The target is an isochorismatase-like domain-containing protein from the Terrabacteria group.

Target sequence: MIDPSSTALIMIDMQNGFINEASPLCIAGAKKSIPACRRVLEYARENVVPVYHVVRRYAADGSDVEPCRYDIWKDERPLSDACPEEIGSLEPAELAPLADEVTVVKPRFSAFFQTDLHARLQKQGIDTLLLTGTTTPNCIRSTCYDALSYNYDVIVVEDATSSRNEDVQRANMEDMAFIGARIIRSVDL

Starting minibinder: MKYKLSAAAAEELIDLLEGRDDAELAKAHLESQGHDVSAIDLSKPYYIFQYRARDGEIVVSVKEKK

The predicted pose of the binder on its target:
Amino acid sequence: MIDPSSTALIMIDMQNGFINEASPLCIAGAKKSIPACRRVLEYARENVVPVYHVVRRYAADGSDVEPCRYDIWKDERPLSDACPEEIGSLEPAELAPLADEVTVVKPRFSAFFQTDLHARLQKQGIDTLLLTGTTTPNCIRSTCYDALSYNYDVIVVEDATSSRNEDVQRANMEDMAFIGARIIRSVDL
Amino acid sequence: MKYKLSAAAAEELIDLLEGRDDAELAKAHLESQGHDVSAIDLSKPYYIFQYRARDGEIVVSVKEKK
Repeated sequence: MIDPSSTALIMIDMQNGFINEASPLCIAGAKKSIPACRRVLEYARENVVPVYHVVRRYAADGSDVEPCRYDIWKDERPLSDACPEEIGSLEPAELAPLADEVTVVKPRFSAFFQTDLHARLQKQGIDTLLLTGTTTPNCIRSTCYDALSYNYDVIVVEDATSSRNEDVQRANMEDMAFIGARIIRSVDL
Repeated sequence: MKYKLSAAAAEELIDLLEGRDDAELAKAHLESQGHDVSAIDLSKPYYIFQYRARDGEIVVSVKEKK
């Protein structure tokens, strides 16, 4: 059971450029997690749980793309204003943010790295994070570990996260549980 | 193929599909909204994706899987 008054929903990288199979950055499992992501989002809205949409937005010229990703990014320029909308930085229709929900643009993998997320969460008295989004081994896991390092309680909503395949999803979920994150399914909310 | 929907019609389609690539449901709904759906051949598999256009409209992409 969670306390809505001290819990925030963190939805990470559920954007067209990470979900649509047309994108060079597509995560194969991301589209099938959308119904669970939508369920968690609806739960948060119904229970007045603050929602943070954490997203990537690349400059059209690629100046802020991490070096390790540049070669796969450079031709189609996903998650930028220079690409088709269907692989752009917006979230799909199912997960569109409301006006009172917060958007945090992150430059790298962890939602905490070079962002004001921690300061915002502290200002709202948040001690518990519901993590959703993609990808489980990367942005979710790095965010989970940063959150644990800041002494947040971390709840990962496993069906609202995704990986490139089931083996990667299972192994990373098991390891986050081992280190102290609580794992639930969207229907348990 | 790409089809534009109002926000209301898009919400209905989202509820019908529940994340599935169900071309039969999508074809029927798009036709009910006045679209020419003759290009959708139900003997083929499709990938369906709904995204927000820059002009505020919702676009439904129905793309044949290889």

Every structure and binding outcome here is a prediction, and none has been checked by experiment.

We begin with I14M+Y47N+Y51K+R54A in the binder. I14 rests against target R38, A93 and E94. Y47 hydrogen-bonds to the backbone of target I19 and E21, Y51 lies against target E85 and E86, and R54 holds target E85 and the backbone of C83. Predicted affinity falls sharply. No reliable complex emerges, perhaps because several separate footholds are disturbed together.

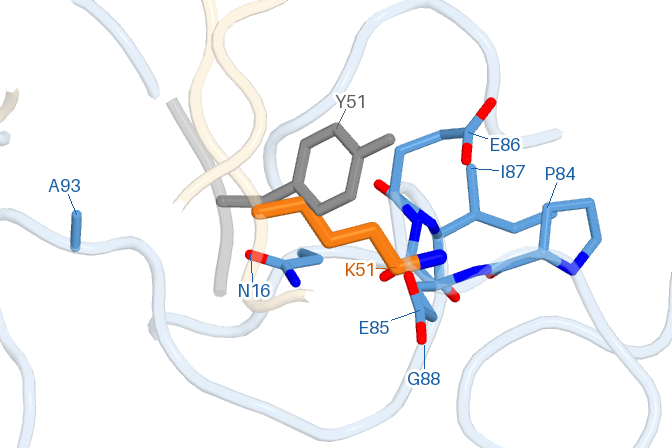
Y51K, overlaid on the earlier pose near target E85 and E86, with the old side chain gray, the new one orange and target residues blue. Dashes in these pictures mark polar contacts in a single prediction; the text goes by what most predictions agree on, which may be fewer bonds.

Next comes K2R+D15I+Y47H+R54E, again from the starting design. Binder K2, D15 and R54 form salt bridges with target E86, R38 and E85, respectively, while Y47 leans on target E21 and K31. The variant underperforms badly in silico. Its placement is uncertain, but a glutamate at 54 could be repelled by the acidic target loop.

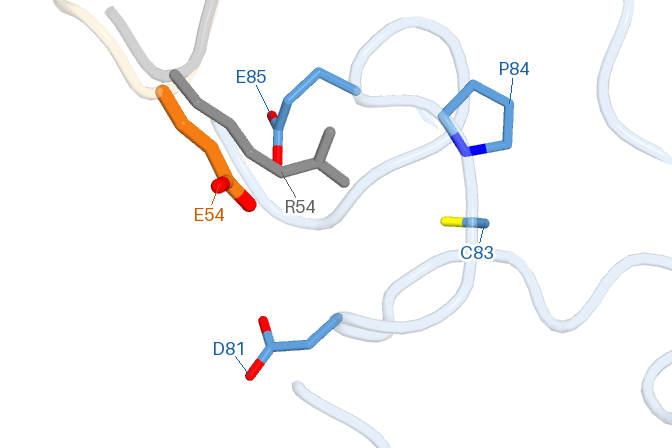
R54E with target D81, C83, P84 and E85.

E18R alters a binder loop residue that only grazes target P35. The predicted loss is large, and the binder has no dependable position. So faint a contact does not explain this, though added positive charge may sit poorly near target K31 and R38.

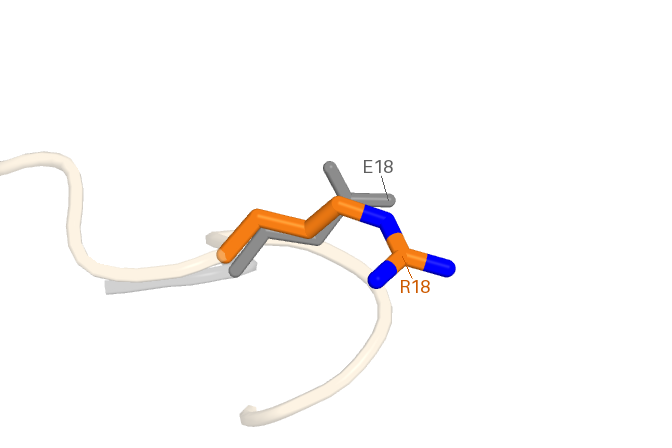
E18R, with no target residue close enough to draw.

A28S lies in the binder's second helix, where the alanine has no lasting contact with the target. Predicted affinity is essentially unchanged. Serine makes no lasting contact either, which probably explains the indifference, and the starting design remains the running best.

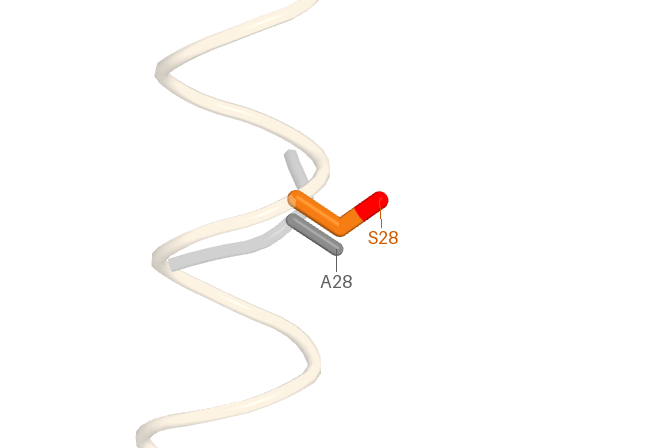
A28S, with no target residue within drawing range.

Now take I48Y+R54N. The backbone of binder I48, in the second strand, hydrogen-bonds to target K31, and R54 grips the target loop at C83 and E85. This is expected to be a much weaker binder. With no trustworthy pose, we can only suspect that asparagine lacks arginine's reach and charge, or that tyrosine disturbs the strand.

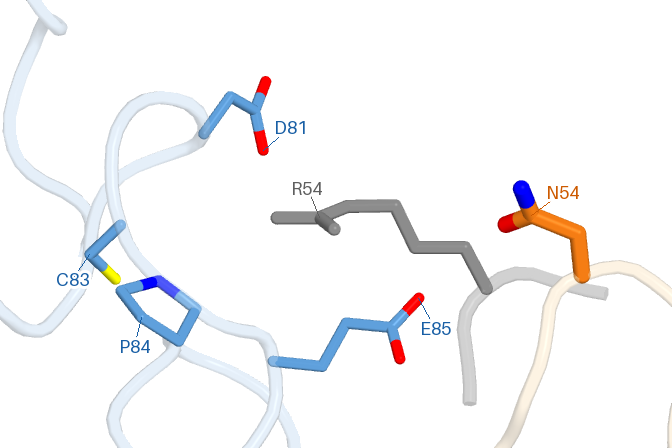
R54N superimposed on the earlier pose, beside target D81, C83 and E85.

R52K changes a second-strand arginine that lies across target L90 and A96 and hydrogen-bonds to the backbone of E91. The swap is predicted to impair binding. Lysine merely brushes L90. Since the charge is the same, arginine's advantage seems to be its longer reach and its flat guanidinium group, which can both pack and donate hydrogen bonds.

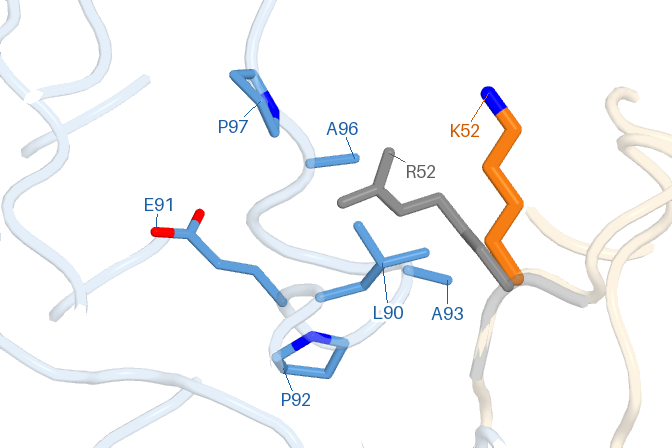
R52K among target L90, E91, A93 and A96.

In D21L+F49N, binder D21 starts out paired with target K31, and binder F49 nestles among target N16, I19, N20 and P92. We get a large predicted loss and no credible docking. Removing either the charge pair or the aromatic surface could be responsible.

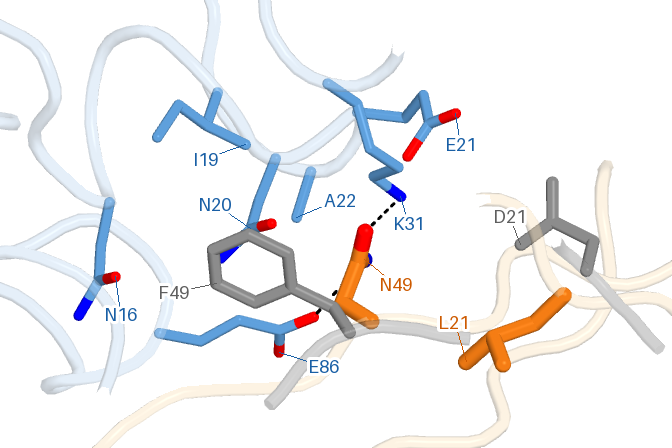
F49N and D21L with target N16, I19, N20 and K31.

The next step is D15Y+Y47W+A53R+R54L. Binder D15 pairs with target R38, Y47 bonds to the backbone of target I19 and E21, A53 skims target E85, and R54 bridges to that same glutamate. The design underperforms by a wide margin in silico.

In the model, Y15 hydrogen-bonds to target E42 and R53 takes over the salt bridge with E85. W47 still covers target E21 and K31 but loses the backbone bonds, while L54 keeps its own backbone bond to E85 and loses the one to C83. The new contacts apparently cannot make up for those surrendered.

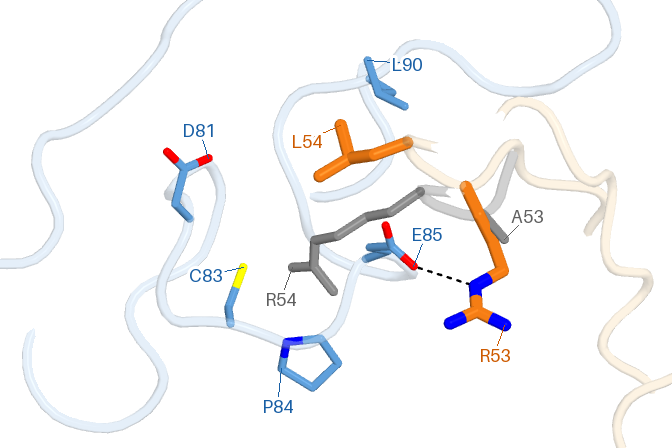
R54L and A53R beside target C83, E85 and L90.

F49Y+A53L changes two second-strand residues, the ring against target N16, I19, N20 and P92 and the alanine at the edge of target E85. Predicted affinity rises, making this the running best.

Y49 retains most of the packing and adds a hydrogen bond to target N16, while L53 still hardly reaches E85. Binder R52 gains contact with target A93, although binder Q50 loses its backbone bond there. A hydroxyl plausibly suits this partly polar patch, but the two changes are not tested separately.

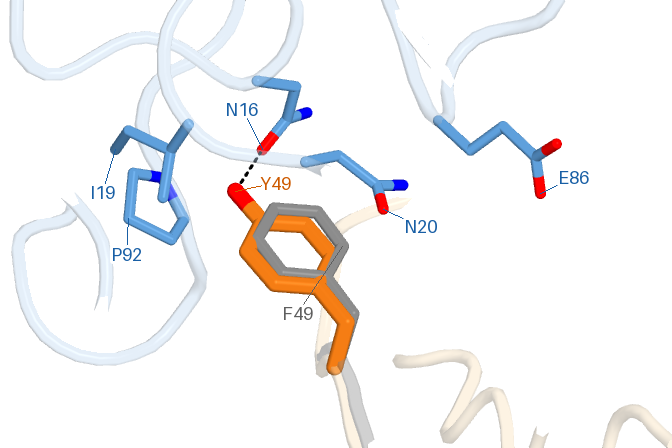
F49Y with target N16, I19, N20 and P92.

On that background we try E11M+D21E+Y49V+L53F. Binder E11 and D21 pair with target R38 and K31, Y49 occupies the patch around target N16, and L53 lightly touches target E85. Predicted affinity drops steeply, leaving no convincing complex. Valine may be too small to replace the ring, and methionine cannot form a salt bridge.

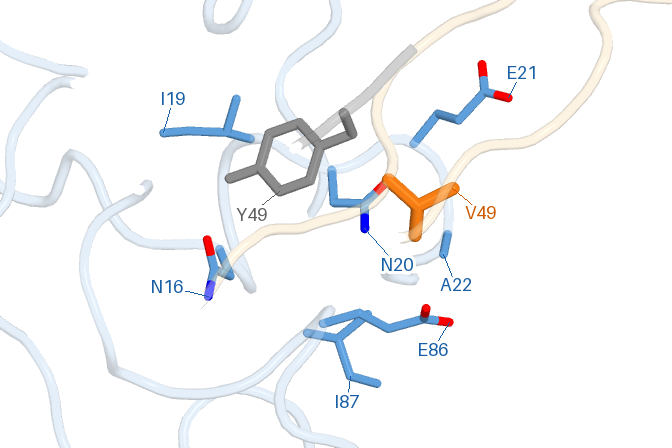
Y49V placed on the earlier pose, near target N16, I19 and N20.

Y51F removes the hydroxyl from the binder ring that lies against target E85 and E86. The result is a predicted loss. Phenylalanine keeps that packing, and binder Q50 regains its backbone bond to target A93, but binder Y47 loses its bond to target E21. The contacts give no clear explanation, though the more polar ring may suit its acidic neighbours better.

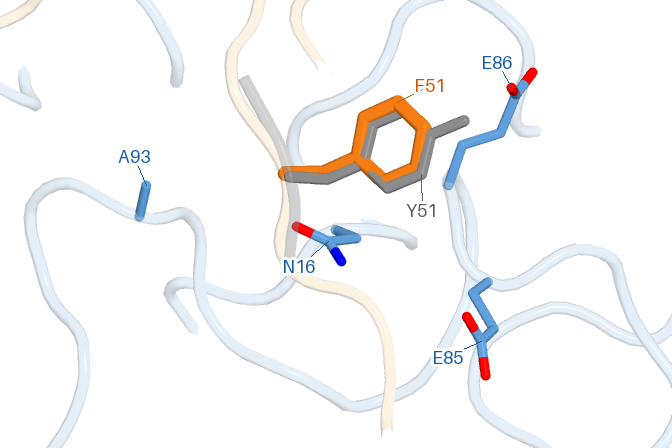
Y51F against target E85 and E86, with N16 and A93 nearby.

D15W replaces the first-helix aspartate that pairs with target R38. It is predicted to impair binding severely, and no settled pose results. A bulky, uncharged ring may fit poorly on this charged face of the target helix.

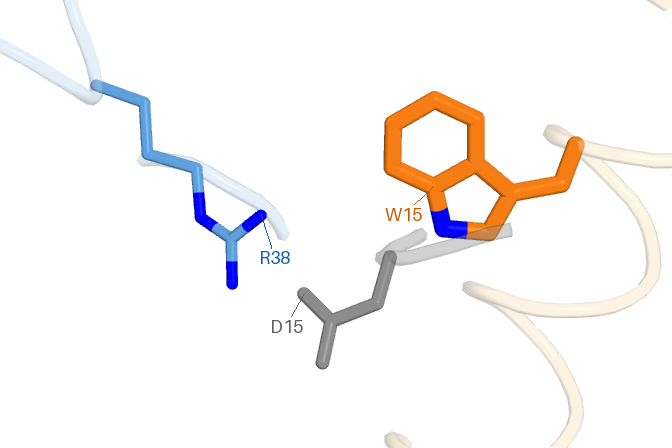
D15W overlaid on the earlier pose, next to target R38.

Then comes D15Q+Y47D+Y51F+R54S. Binder D15 faces target R38, Y47 meets target E21, Y51 covers target E85 and E86, and R54 now bridges to target D81 as well as E85. We expect a far weaker binder, and the model cannot place it reliably. Y51F is already unfavourable alone, and putting an acid beside E21 while stripping the charge from 54 may compound the damage.

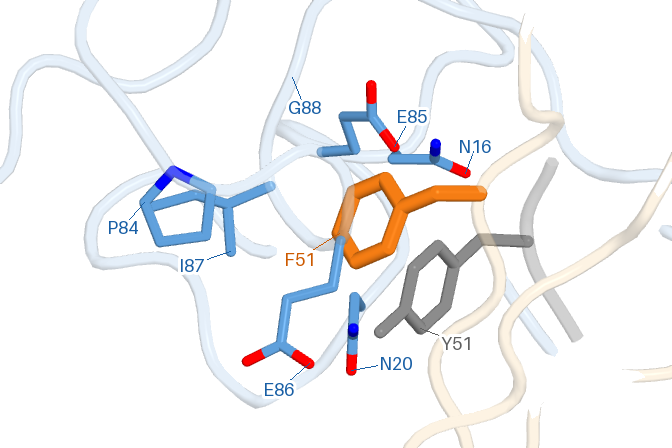
Y51F superimposed on the earlier pose, with target P84, E85 and E86.

Q50I changes a second-strand glutamine in only glancing contact with target P92, A93 and E94. It outperforms the running best in silico and takes its place, adding to F49Y+A53L.

I50 packs against A93 and E94, and the backbone-to-backbone hydrogen bond with A93 returns. Isoleucine favours strand geometry, so it may steady the backbone while supplying a nonpolar surface. Nearby, binder Y49 trades its bond to target N16 for one to the backbone of target E21, which binder Y47 gives up.

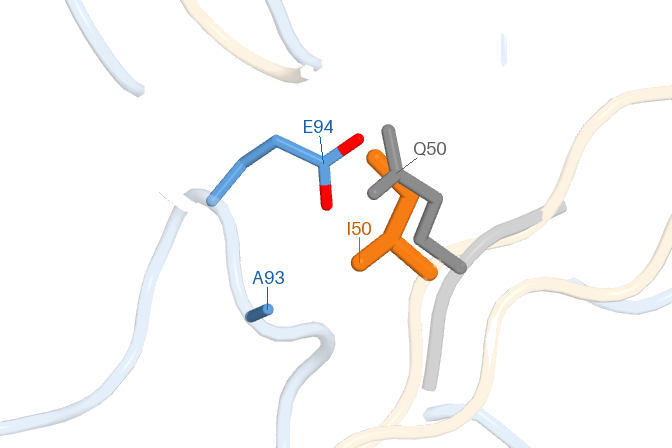
Q50I beside target A93 and E94.

Now consider D15R+H35Q+Y47K+L53A. Binder D15 pairs with target R38, and H35 sits in a loop with no persistent target contact. Y47 by now only rests on target E21, and L53 leans on target E85. This is a predicted gain, and all four changes enter the running best.

R15 forms a salt bridge with target E42, despite lying near the like charge of R38, and K47 forms another with target E21. Q35 stays clear of the target, A53 makes only light contact, and binder R54 recovers its bond to the backbone of target C83. The new charge pairs are a likely reason, though no single change can take the credit. Evidently neither D15 nor Y47 is indispensable.

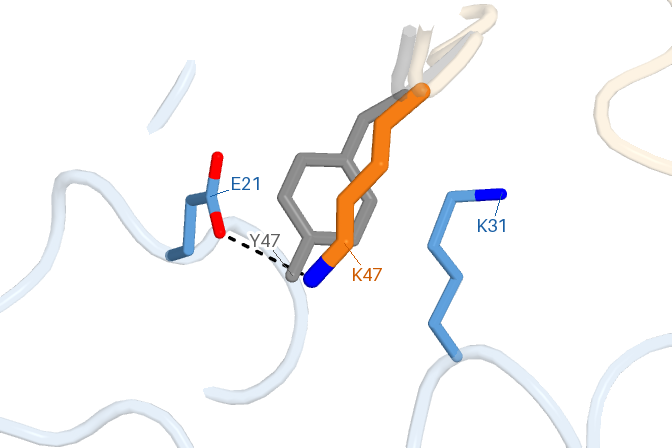
Y47K with target E21 and K31.

From there we test E11R+R15P+G19T+I58A. Binder E11 and R15 pair with target R38 and E42, G19 just reaches target P35, and third-strand I58 rests on target A93. Predicted affinity falls heavily, with no reliable arrangement of the chains. Proline probably disrupts the binder's helix, and arginine at 11 would face a like charge.

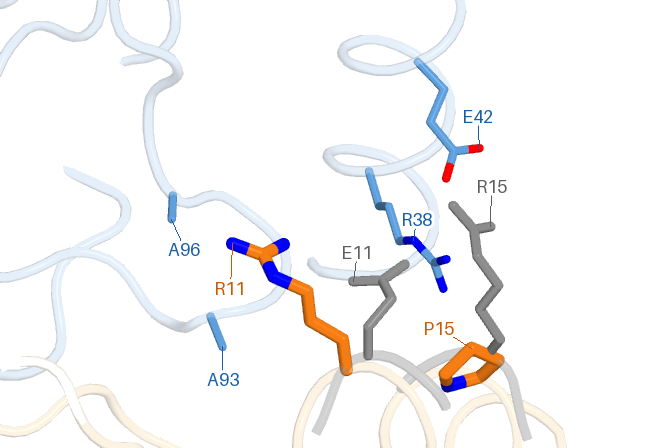
R15P and E11R near target R38 and E42.

K47R+I48D changes the binder lysine paired with target E21 and its neighbour, whose backbone bonds to target K31. The predicted loss is large, and the docking is uncertain. Arginine preserves the charge, so suspicion falls on aspartate, a poor strand former, although this step cannot separate them.

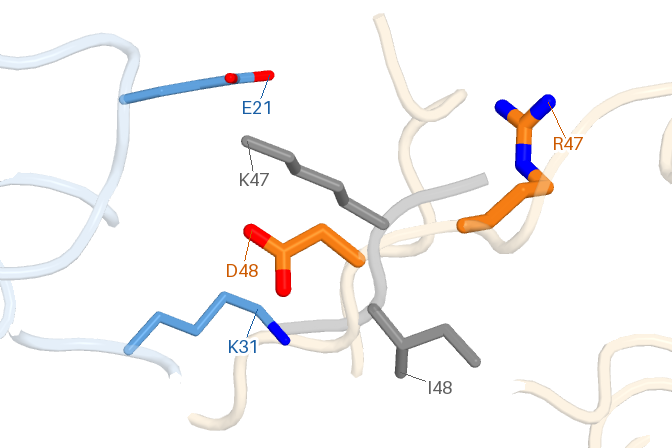
K47R and I48D laid onto the earlier pose, with target E21 and K31.

We turn to D21N+I50Y+Y51F+A53V. Binder D21 pairs with target K31, I50 sits on target A93, Y51 lies against target E85 and E86, and A53 skims target E85 and L90. The variant strongly underperforms in silico and finds no dependable pose. It removes a charge pair, repeats the unfavourable Y51F and may crowd A93, any of which could contribute.

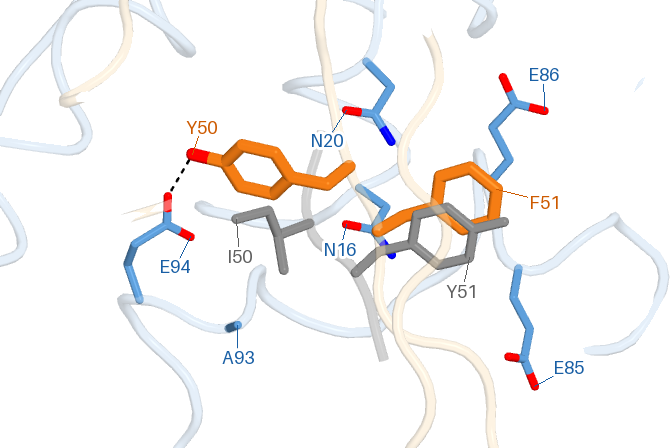
Y51F and I50Y with target E85, E86, A93 and E94.

The best design overall therefore carries D15R+H35Q+Y47K+F49Y+Q50I, with position 53 back at alanine. It has a confidently modelled interface and is expected to be a much stronger binder than the start.

Final sequence: MKYKLSAAAAEELIRLLEGRDDAELAKAHLESQGQDVSAIDLSKPYKIYIYRARDGEIVVSVKEKK

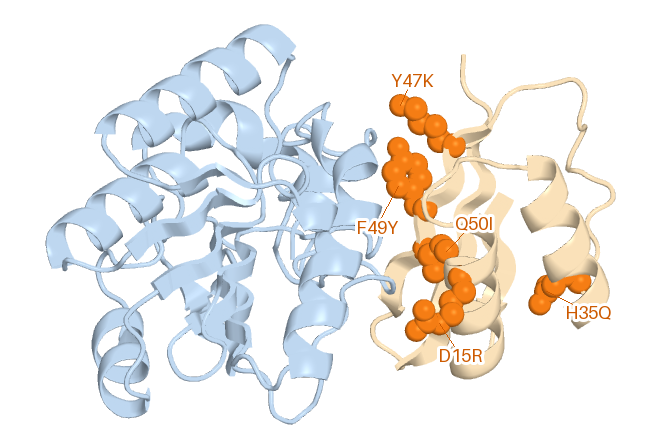
The final complex, with the target pale blue, the binder pale orange and side chains that differ from the start as orange spheres.

What does this target want? The predictions favor an interface carried by the binder's second strand and the loop after it. That means tyrosine at 49 against target I19 and N20, isoleucine at 50 on A93, and tyrosine at 51 over E85 and E86. Arginine at 52 reaches the backbone of target E91, and arginine at 54 holds C83 and E85. Binder I48 contributes a backbone bond to target K31, while I14 and I58 add nonpolar contact around target A93.

Around that core, the favored design matches charges. Binder K2 meets target E86, R15 meets E42, and K47 and K63 meet E21, while the binder's acidic E11 and D21 meet target R38 and K31.

Single changes argue against arginine at 18, lysine at 52, phenylalanine at 51 and tryptophan at 15. With less certainty, because they come only in combinations, the predictions also discourage replacing I48 or R54, shrinking the ring at 49 and removing the acids at 11 and 21.